The target is chorismate mutase from the Terrabacteria group.

Target sequence: MVRAVRGATTVANNNADEILSETQRLLCEMAQRNELKEDDIISIIFTLTKDLDAVFPAIAARNIGWTSTALMCMNEIDVPGSLEKCIRIMMHVNTDKDKKDIKHVYLNGAKVLRPDLT

Starting binder: GFEDFEAMSTESLRRAVRAAFDYLAERGQLSPAMARLYGNPDKMSLDELERAGRVFDMLARNRGDKELAAFFEEAQ

Modelled complex:
């Protein structure tokens, strides 16, 4: 059965190593909390807000060993007043979990997107 | 597992991260980014060590590398 897993986090600076380190942490949390192996993952879509352009965040997935997963990086839409320096992830996965049992992950400044999870 | 990193002493985790890094480096299995991020465990904070450990453990599980995984099981 296909489910979507959403993740988001923020960084302080438009820096390649900072973006990669934080994206790697977010990916690991999303996988751990949902008990996912690479073979369960159909695709990963990354978005970066326009203030982040130092590196492709999809490199983070390769760094944690997900070298056979379909990956795509995109720009997030530029809505005035929206959360800045934000990395968002959408995973589509094969799982037996019910939709209500999927654990979406919000870290750092992205917690404002789901204040009910704090 | 990932949860166990928070229970480890900082120095146990530092030793595990150092060993895992050296293991991967000897086998040519580190990207340039990984080498920059995790190449100096002696100067890494606990947060940085936990991040490195989670990445290396994930990598070990994905590759079925029991030797790499073992560095973090004994550090518990």
């Amino acid at each position: 059965m296909v489910r979507a897993v959403r993740g988001a986090t923020t960084v302080a600076n438009n820096n390649a190593d900072e973006i990669l380190s934080e994206t790697q942490r977010l990916l690991c949390e999303m996988a751990q909390r949902n008990e996912l192996k690479e073979d369960d993952i159909i695709s990963i879509i990354f978005t970066l807000t326009k203030d982040l352009d130092a590196v492709f965040p999809a490199i983070a997935a390769r760094n944690i060993g997900w070298t056979s997963t379909a990956l795509m990086c995109m720009n997030e839409i530029d809505v005035p007043g929206s959360l800045e320096k934000c990395i968002r992830i959408m995973m589509h996965v094969n799982t037996d979990k019910d939709k209500k049992d999927i654990k979406h992950v919000y870290l750092n400044g992205a917690k404002v997107l789901r204040p009910d999870l704090t | 597992g990932f949860e166990d990193f928070e229970a480890m002493s900082t120095e146990s985790l530092r030793r595990a991260v150092r060993a895992a890094f050296d293991y991967l480096a000897e086998r040519g299995q580190l990207s340039p980014a990984m080498a920059r991020l995790y190449g100096n465990p002696d100067k890494m904070s606990l947060d940085e060590l936990e991040r490195a450990g989670r990445v290396f453990d994930m990598l070990a599980r994905n590759r079925g590398d029991k030797e790499l995984a073992a560095f973090f099981e004994e550090a518990q």

Every structure and outcome here was computed, and none was measured in the lab.

The first variant, M34H+L37K+R51N, came out far behind the starting design in the prediction. In that baseline, M34 and L37 on the binder's second helix rested against target N63 and D17, respectively, while R51 on the third helix formed a salt bridge with target E22. The variant could not be placed reliably on the target, so no single mutation could be blamed.

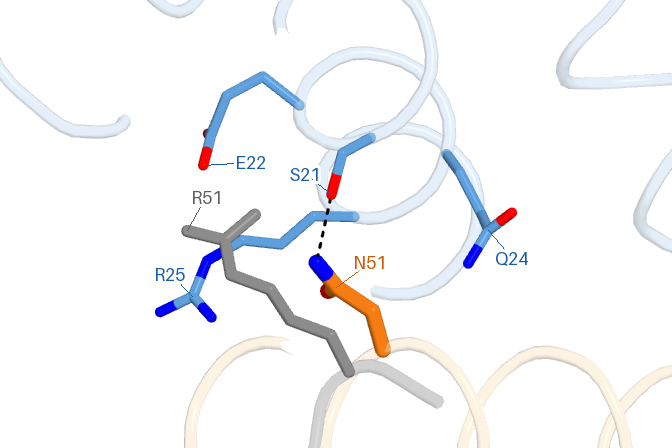
R51N near target S21, E22, Q24 and R25, with the old side chain in gray, the new one in orange and target residues in blue. Each close-up shows one of several predicted models, with close polar atoms joined by dashes; some don't hold up in repeat predictions, and the text doesn't count them.

M34N+L37R+V55W was predicted to bind far worse. It changed the same two positions on the second helix, along with V55, which lay against target I64 from the third. No dependable binding arrangement emerged. A long, charged arginine or a bulky tryptophan may have been hard to fit, but their effects could not be separated.

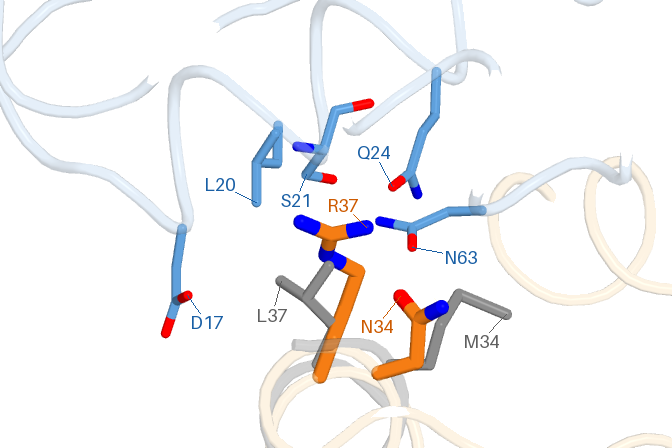
L37R and M34N, overlaid on the baseline's pose, near target D17, L20, S21, Q24 and N63.

With S31Y+M58I, predicted affinity fell sharply. S31, in a binder loop, had hydrogen-bonded to target N63, and M58 on the third helix had touched target C28 and I64. Tyrosine is much larger than serine, and isoleucine lacks methionine's flexible reach. Either might have spoiled the fit, though the modelled complex was too uncertain to show how.

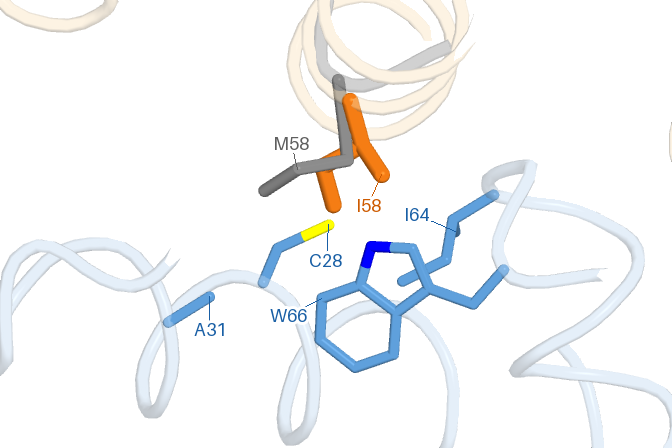
M58I, superimposed on the baseline's pose, beside target C28, A31, I64 and W66.

N62D alone was predicted to destabilize the complex severely. N62, on the binder's third helix, had only grazed target E38, I64, G65 and W66, and the variant had no trustworthy placement. Aspartate is close to asparagine in shape, but it is negatively charged and its side chain cannot donate a hydrogen bond. Repulsion from target E38 was one plausible cause.

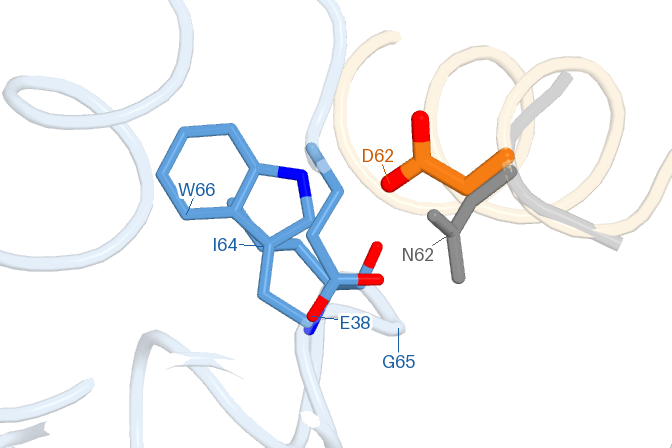
N62D, laid onto the baseline's pose, with target E38, I64, G65 and W66.

M34N on its own came out far ahead in the prediction and became the new baseline. Where methionine had simply leaned on target N63, asparagine hydrogen-bonded to that residue's backbone and to target Q24. A short amide seemed to suit this polar spot, tying the binder to two parts of the target at once. The same mutation had been present in M34N+L37R+V55W, which pointed to one or both of its companions as the trouble there.

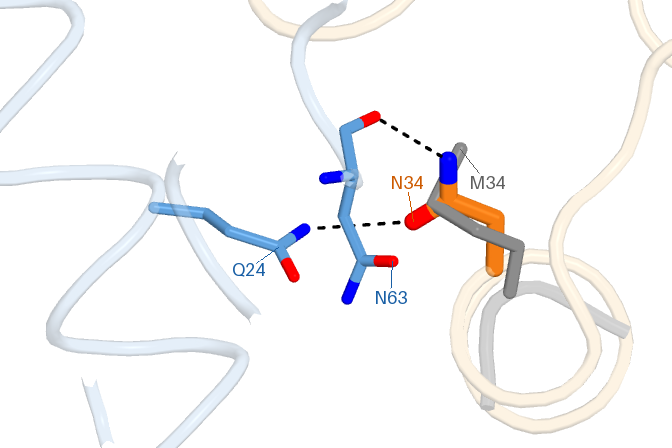
M34N with target Q24 and N63.

Added to the design carrying N34, R54F was predicted to bind much worse. R54, on the binder's third helix, had pressed against target C28 and formed a salt bridge with target E29. Phenylalanine kept only the C28 contact. Leaving E29 without a partner may have contributed, but the contacts did not establish why the penalty was so large.

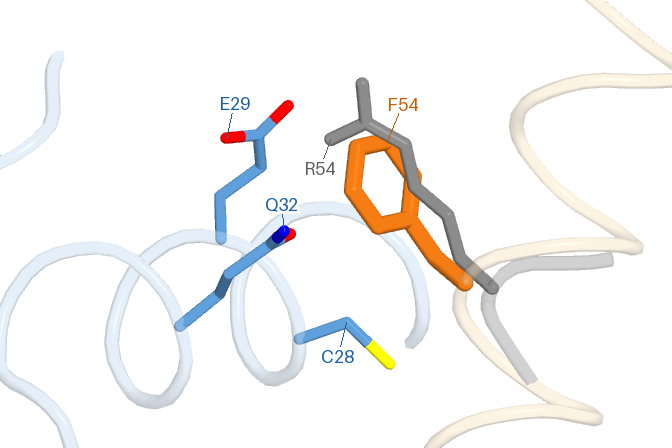
R54F beside target C28, E29 and Q32.

Predicted affinity fell with M58W. Tryptophan retained methionine's contacts with target C28, I64 and W66 and also reached A31, while binder R51 picked up contacts that included a salt bridge to target E18. However, binder S31 lost its hydrogen bond to target N63, and binder L37 and V55 came away from target S21 and I64. The large ring appeared to shift the whole binder, at a cost greater than the local gain.

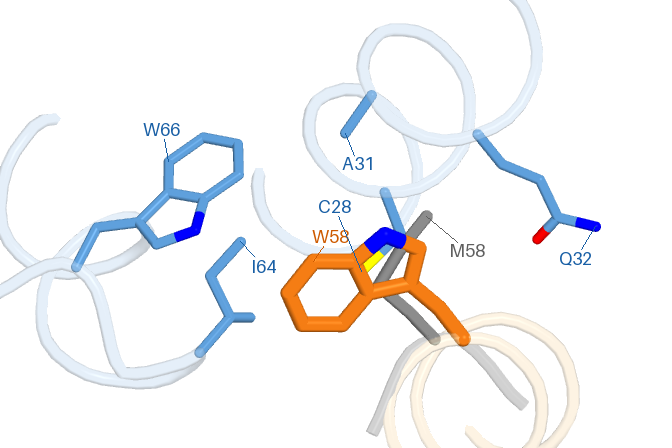
M58W among target C28, A31, Q32, I64 and W66, with the old binder laid onto the new pose.

S31Y+V55M+M58I landed far behind the baseline in the prediction. It removed the serine that bonded to target N63 and reshaped two side chains facing the hydrophobic patch around target I64. The variant found no convincing position on the target. S31Y and M58I had now fared poorly together both with and without N34, although neither had been tested alone.

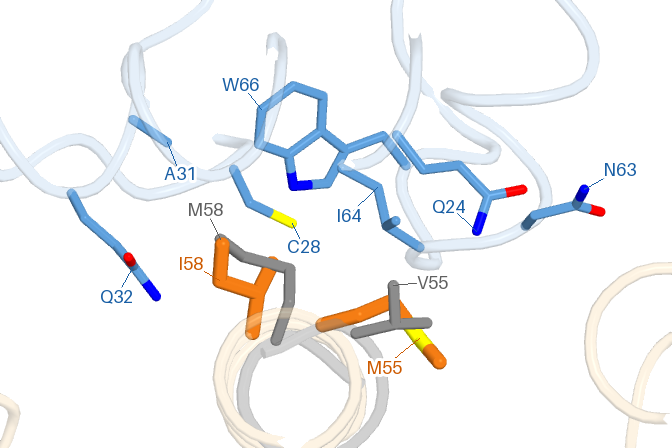
M58I and V55M near target Q24, C28, A31, Q32, N63, I64 and W66.

For R36N+Y38S+N62M, the prediction was a steep fall in affinity. All three original residues made polar contacts in the baseline. On the second helix, R36 paired with target D17 and Y38 hydrogen-bonded to target Q24. Binder N62 by now bonded to target W66 and the backbone of I64, something methionine is poorly equipped to do. Losing these links was a likely cause, but the structure was too uncertain to confirm it.

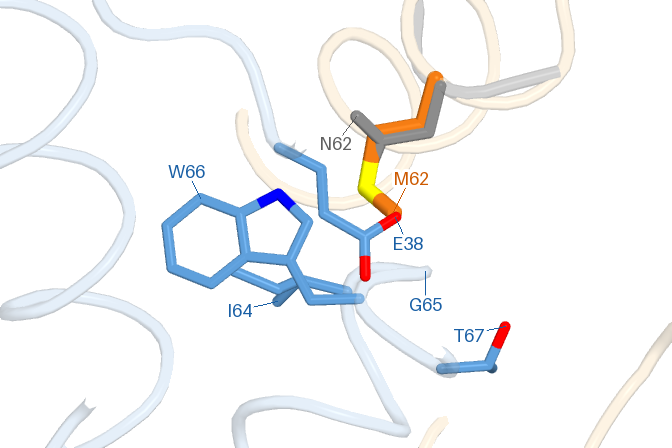
N62M, overlaid on the baseline's pose, near target E38, I64, G65, W66 and T67.

R51Y+L59A was predicted to destabilize the complex greatly. Binder R51 had formed a salt bridge with target E22 while lying against target R25, and L59, further along the third helix, had covered target I64. Trimming leucine to alanine may have left a gap at that hydrophobic patch, or tyrosine may have fitted badly. Without a reliable model of the complex, both explanations stayed open.

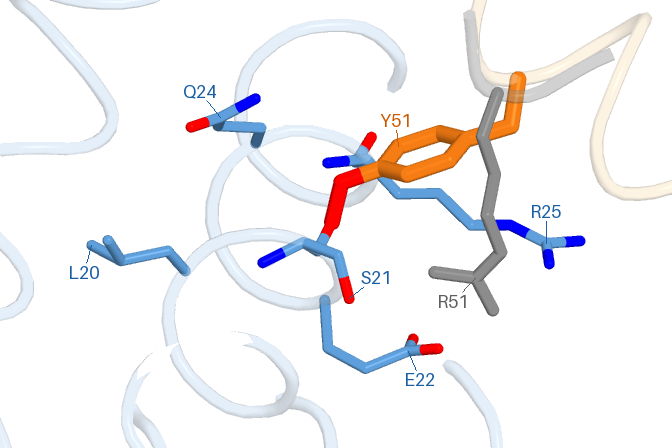
R51Y with target L20, S21, E22, Q24 and R25.

E3Q+L37I+R51D left predicted affinity about unchanged, and the baseline stayed. Position 3, in a binder loop, hardly reached target Q32 with either residue, and isoleucine kept leucine's contacts with target D17 and S21. Binder R36 also settled against D17. At position 51, aspartate gave up the salt bridge to target E22 but formed one with target R25, whose positive charge had sat close to arginine's own. Those changes may have roughly cancelled.

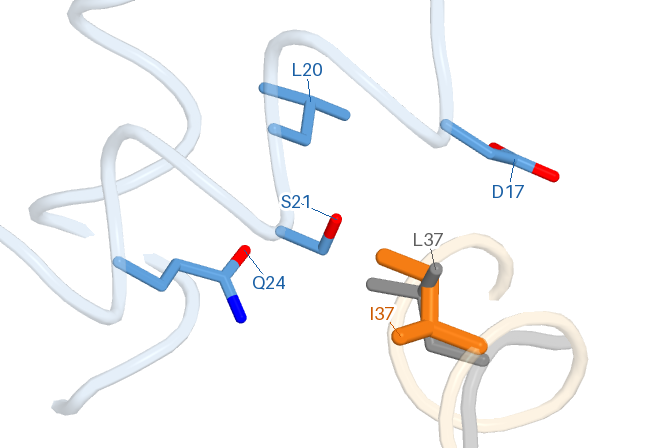
L37I beside target D17, L20, S21 and Q24.

R36A came out behind in the prediction. Arginine had formed a salt bridge with target D17, whereas alanine scarcely reached it. Since this was the only mutation, the result suggested that a long, positive side chain opposite that aspartate was worth keeping.

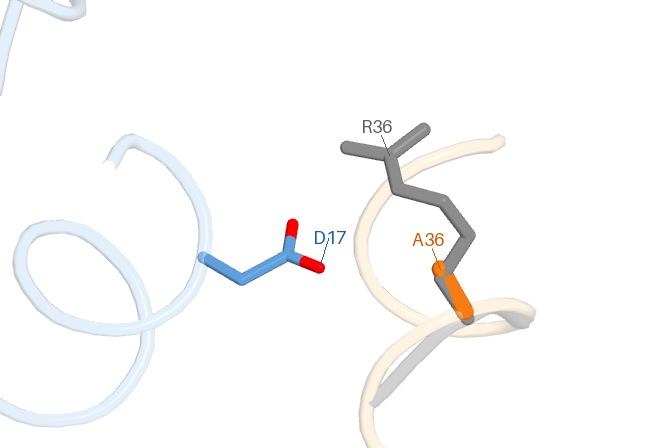
R36A and target D17.

E3I+R54M was predicted to bind better, and both mutations joined N34 in the baseline. Binder E3 had only brushed target Q32, and I3 made no consistent contact with the target. M54 gave up the salt bridge to target E29 but lay against both C28 and E29. A flexible, nonpolar chain may have suited the cysteine and the carbon portion of the glutamate. Neither mutation could be credited alone, but the salt bridge was evidently dispensable, so its loss was not enough to explain R54F.

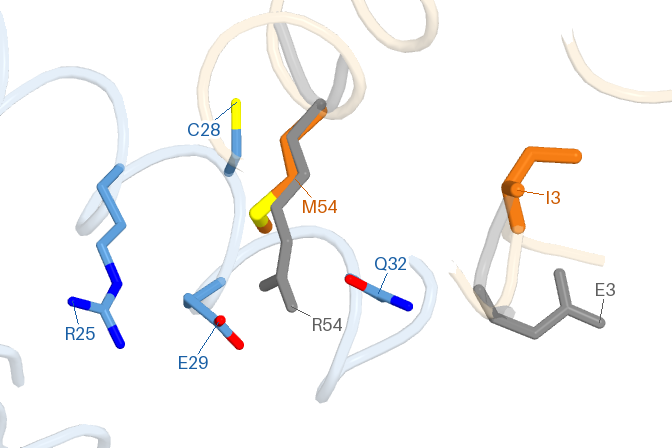
R54M and E3I, with target R25, C28, E29 and Q32.

A33V+V55A lowered predicted affinity. On the binder's second helix, valine at position 33 turned a faint touch on target L20 and N63 into close contact. On the third, alanine at position 55 was too short to keep valine's hold on target I64. The loss at the hydrophobic patch may have outweighed the gain, although V33 could have carried a cost of its own.

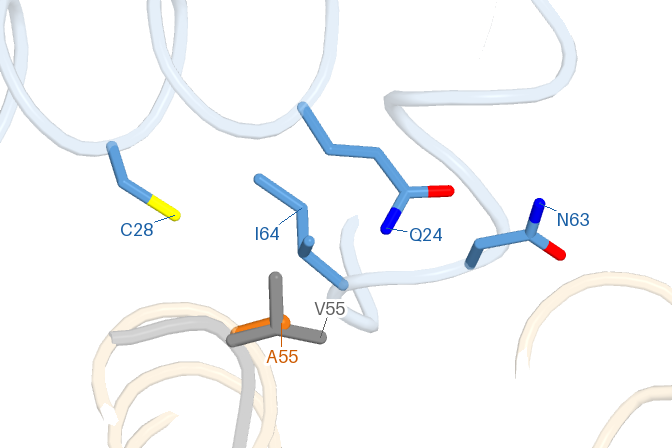
V55A near target Q24, C28, N63 and I64.

With M54F+V55L, the design dropped far behind in the prediction. These neighbouring binder residues had rested on target C28 and E29, and on target I64, respectively. Both replacements were hydrophobic but bulkier, and no credible bound structure resulted. Enlarging two adjacent side chains may have crowded the third helix away from the target.

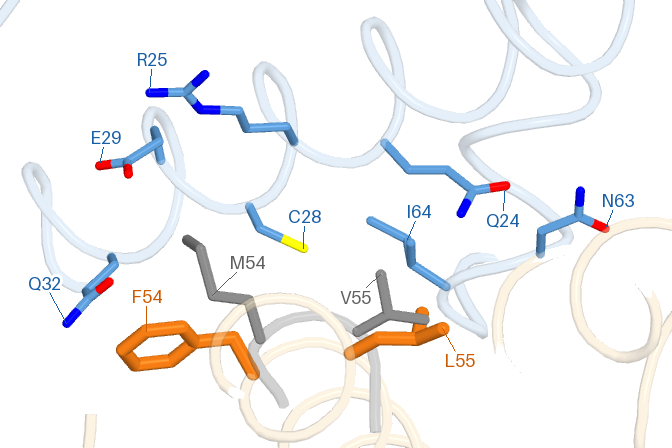
M54F and V55L among target Q24, R25, C28, E29, Q32, N63 and I64.

Predicted affinity rose with F2H+L37I+R51T, and all three mutations were carried forward. H2, in a binder loop, touched target Q32 as phenylalanine had, and I37 preserved the contacts with target D17 and S21. T51 lost the salt bridge to target E22 but hydrogen-bonded to target R25 and stayed close against it.

Target R25 also gained a salt bridge with binder E50 and a hydrogen bond to the backbone of binder D47, while binder N34 nestled against target N63. Removing a competing positive charge may have let R25 settle onto the third helix, though the variant did not isolate that effect.

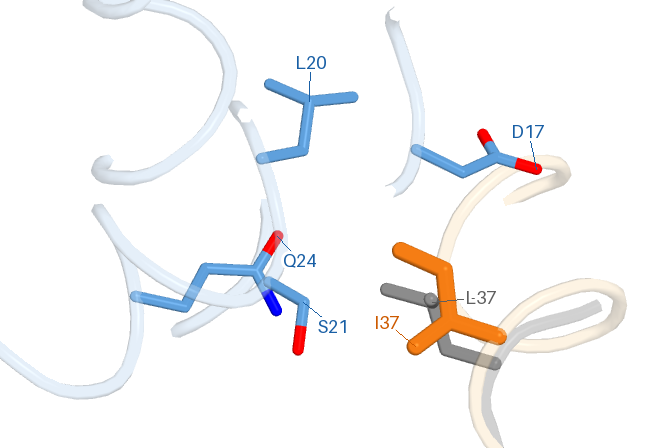
L37I with target D17, L20, S21 and Q24.

M54F by itself came out about level with this baseline in the prediction and was not kept. Phenylalanine held the contacts with target C28 and E29 and added R25. Meanwhile, binder D47 lost its backbone bond to R25 and came near the like-charged target E22, and binder N62 slipped off target G65. Gains and losses seemed to balance. Phenylalanine here had twice appeared in much poorer variants, so its effect probably depended on the surrounding residues.

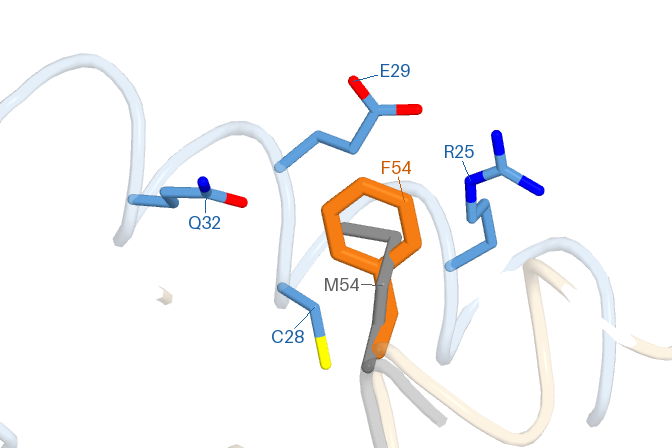
M54F beside target R25, C28, E29 and Q32.

The best design overall carried F2H+E3I+M34N+L37I+R51T+R54M. It was predicted to bind far better than the starting design, and its interface was modelled with confidence.

Final binder: GHIDFEAMSTESLRRAVRAAFDYLAERGQLSPANARIYGNPDKMSLDELETAGMVFDMLARNRGDKELAAFFEEAQ

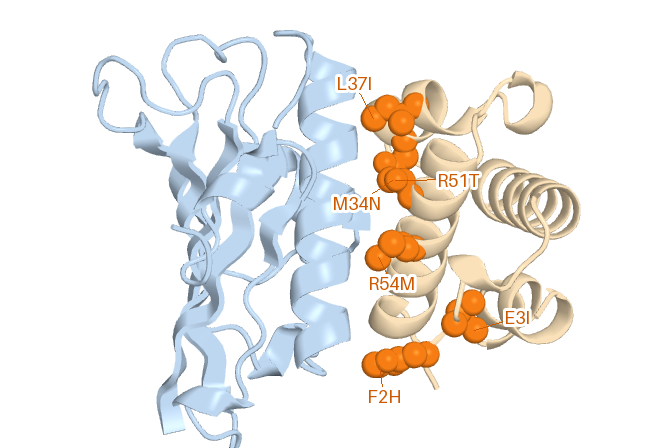
The final complex, with the target in pale blue, the binder in pale orange and side chains that differ from the start as orange spheres.

The predictions favored a binder that covered the target's hydrophobic patch at C28, I64 and W66 with medium-sized nonpolar side chains, supplied here by M54, V55, M58 and L59 on the third helix. Extra bulk brought no benefit: tryptophan at position 58 did worse despite reaching further, and phenylalanine at 54 was at best neutral. Every variant that changed V55 or L59 fell behind, though always with other mutations present.

Around that patch, the predictions favored well-matched polar groups. The clearest case was asparagine at binder position 34, bridging target Q24 and the backbone of N63. Single mutations also supported keeping arginine at 36, opposite target D17, and a neutral amide at 62, near the backbone of target I64. Binder S31 and Y38 supplied further hydrogen bonds to target N63 and Q24, while either leucine or isoleucine served at 37. Facing target R25, the best design had a small, uncharged hydrogen-bonding residue at 51, with the binder's acidic E50 next to it.

The changes to avoid, on these predictions, were a negative charge at binder position 62, a large ring at 58 and loss of the positive side chain at 36. Combined mutations gave weaker grounds for avoiding long, positive residues at 37 and the pairing of tyrosine at 31 with isoleucine at 58.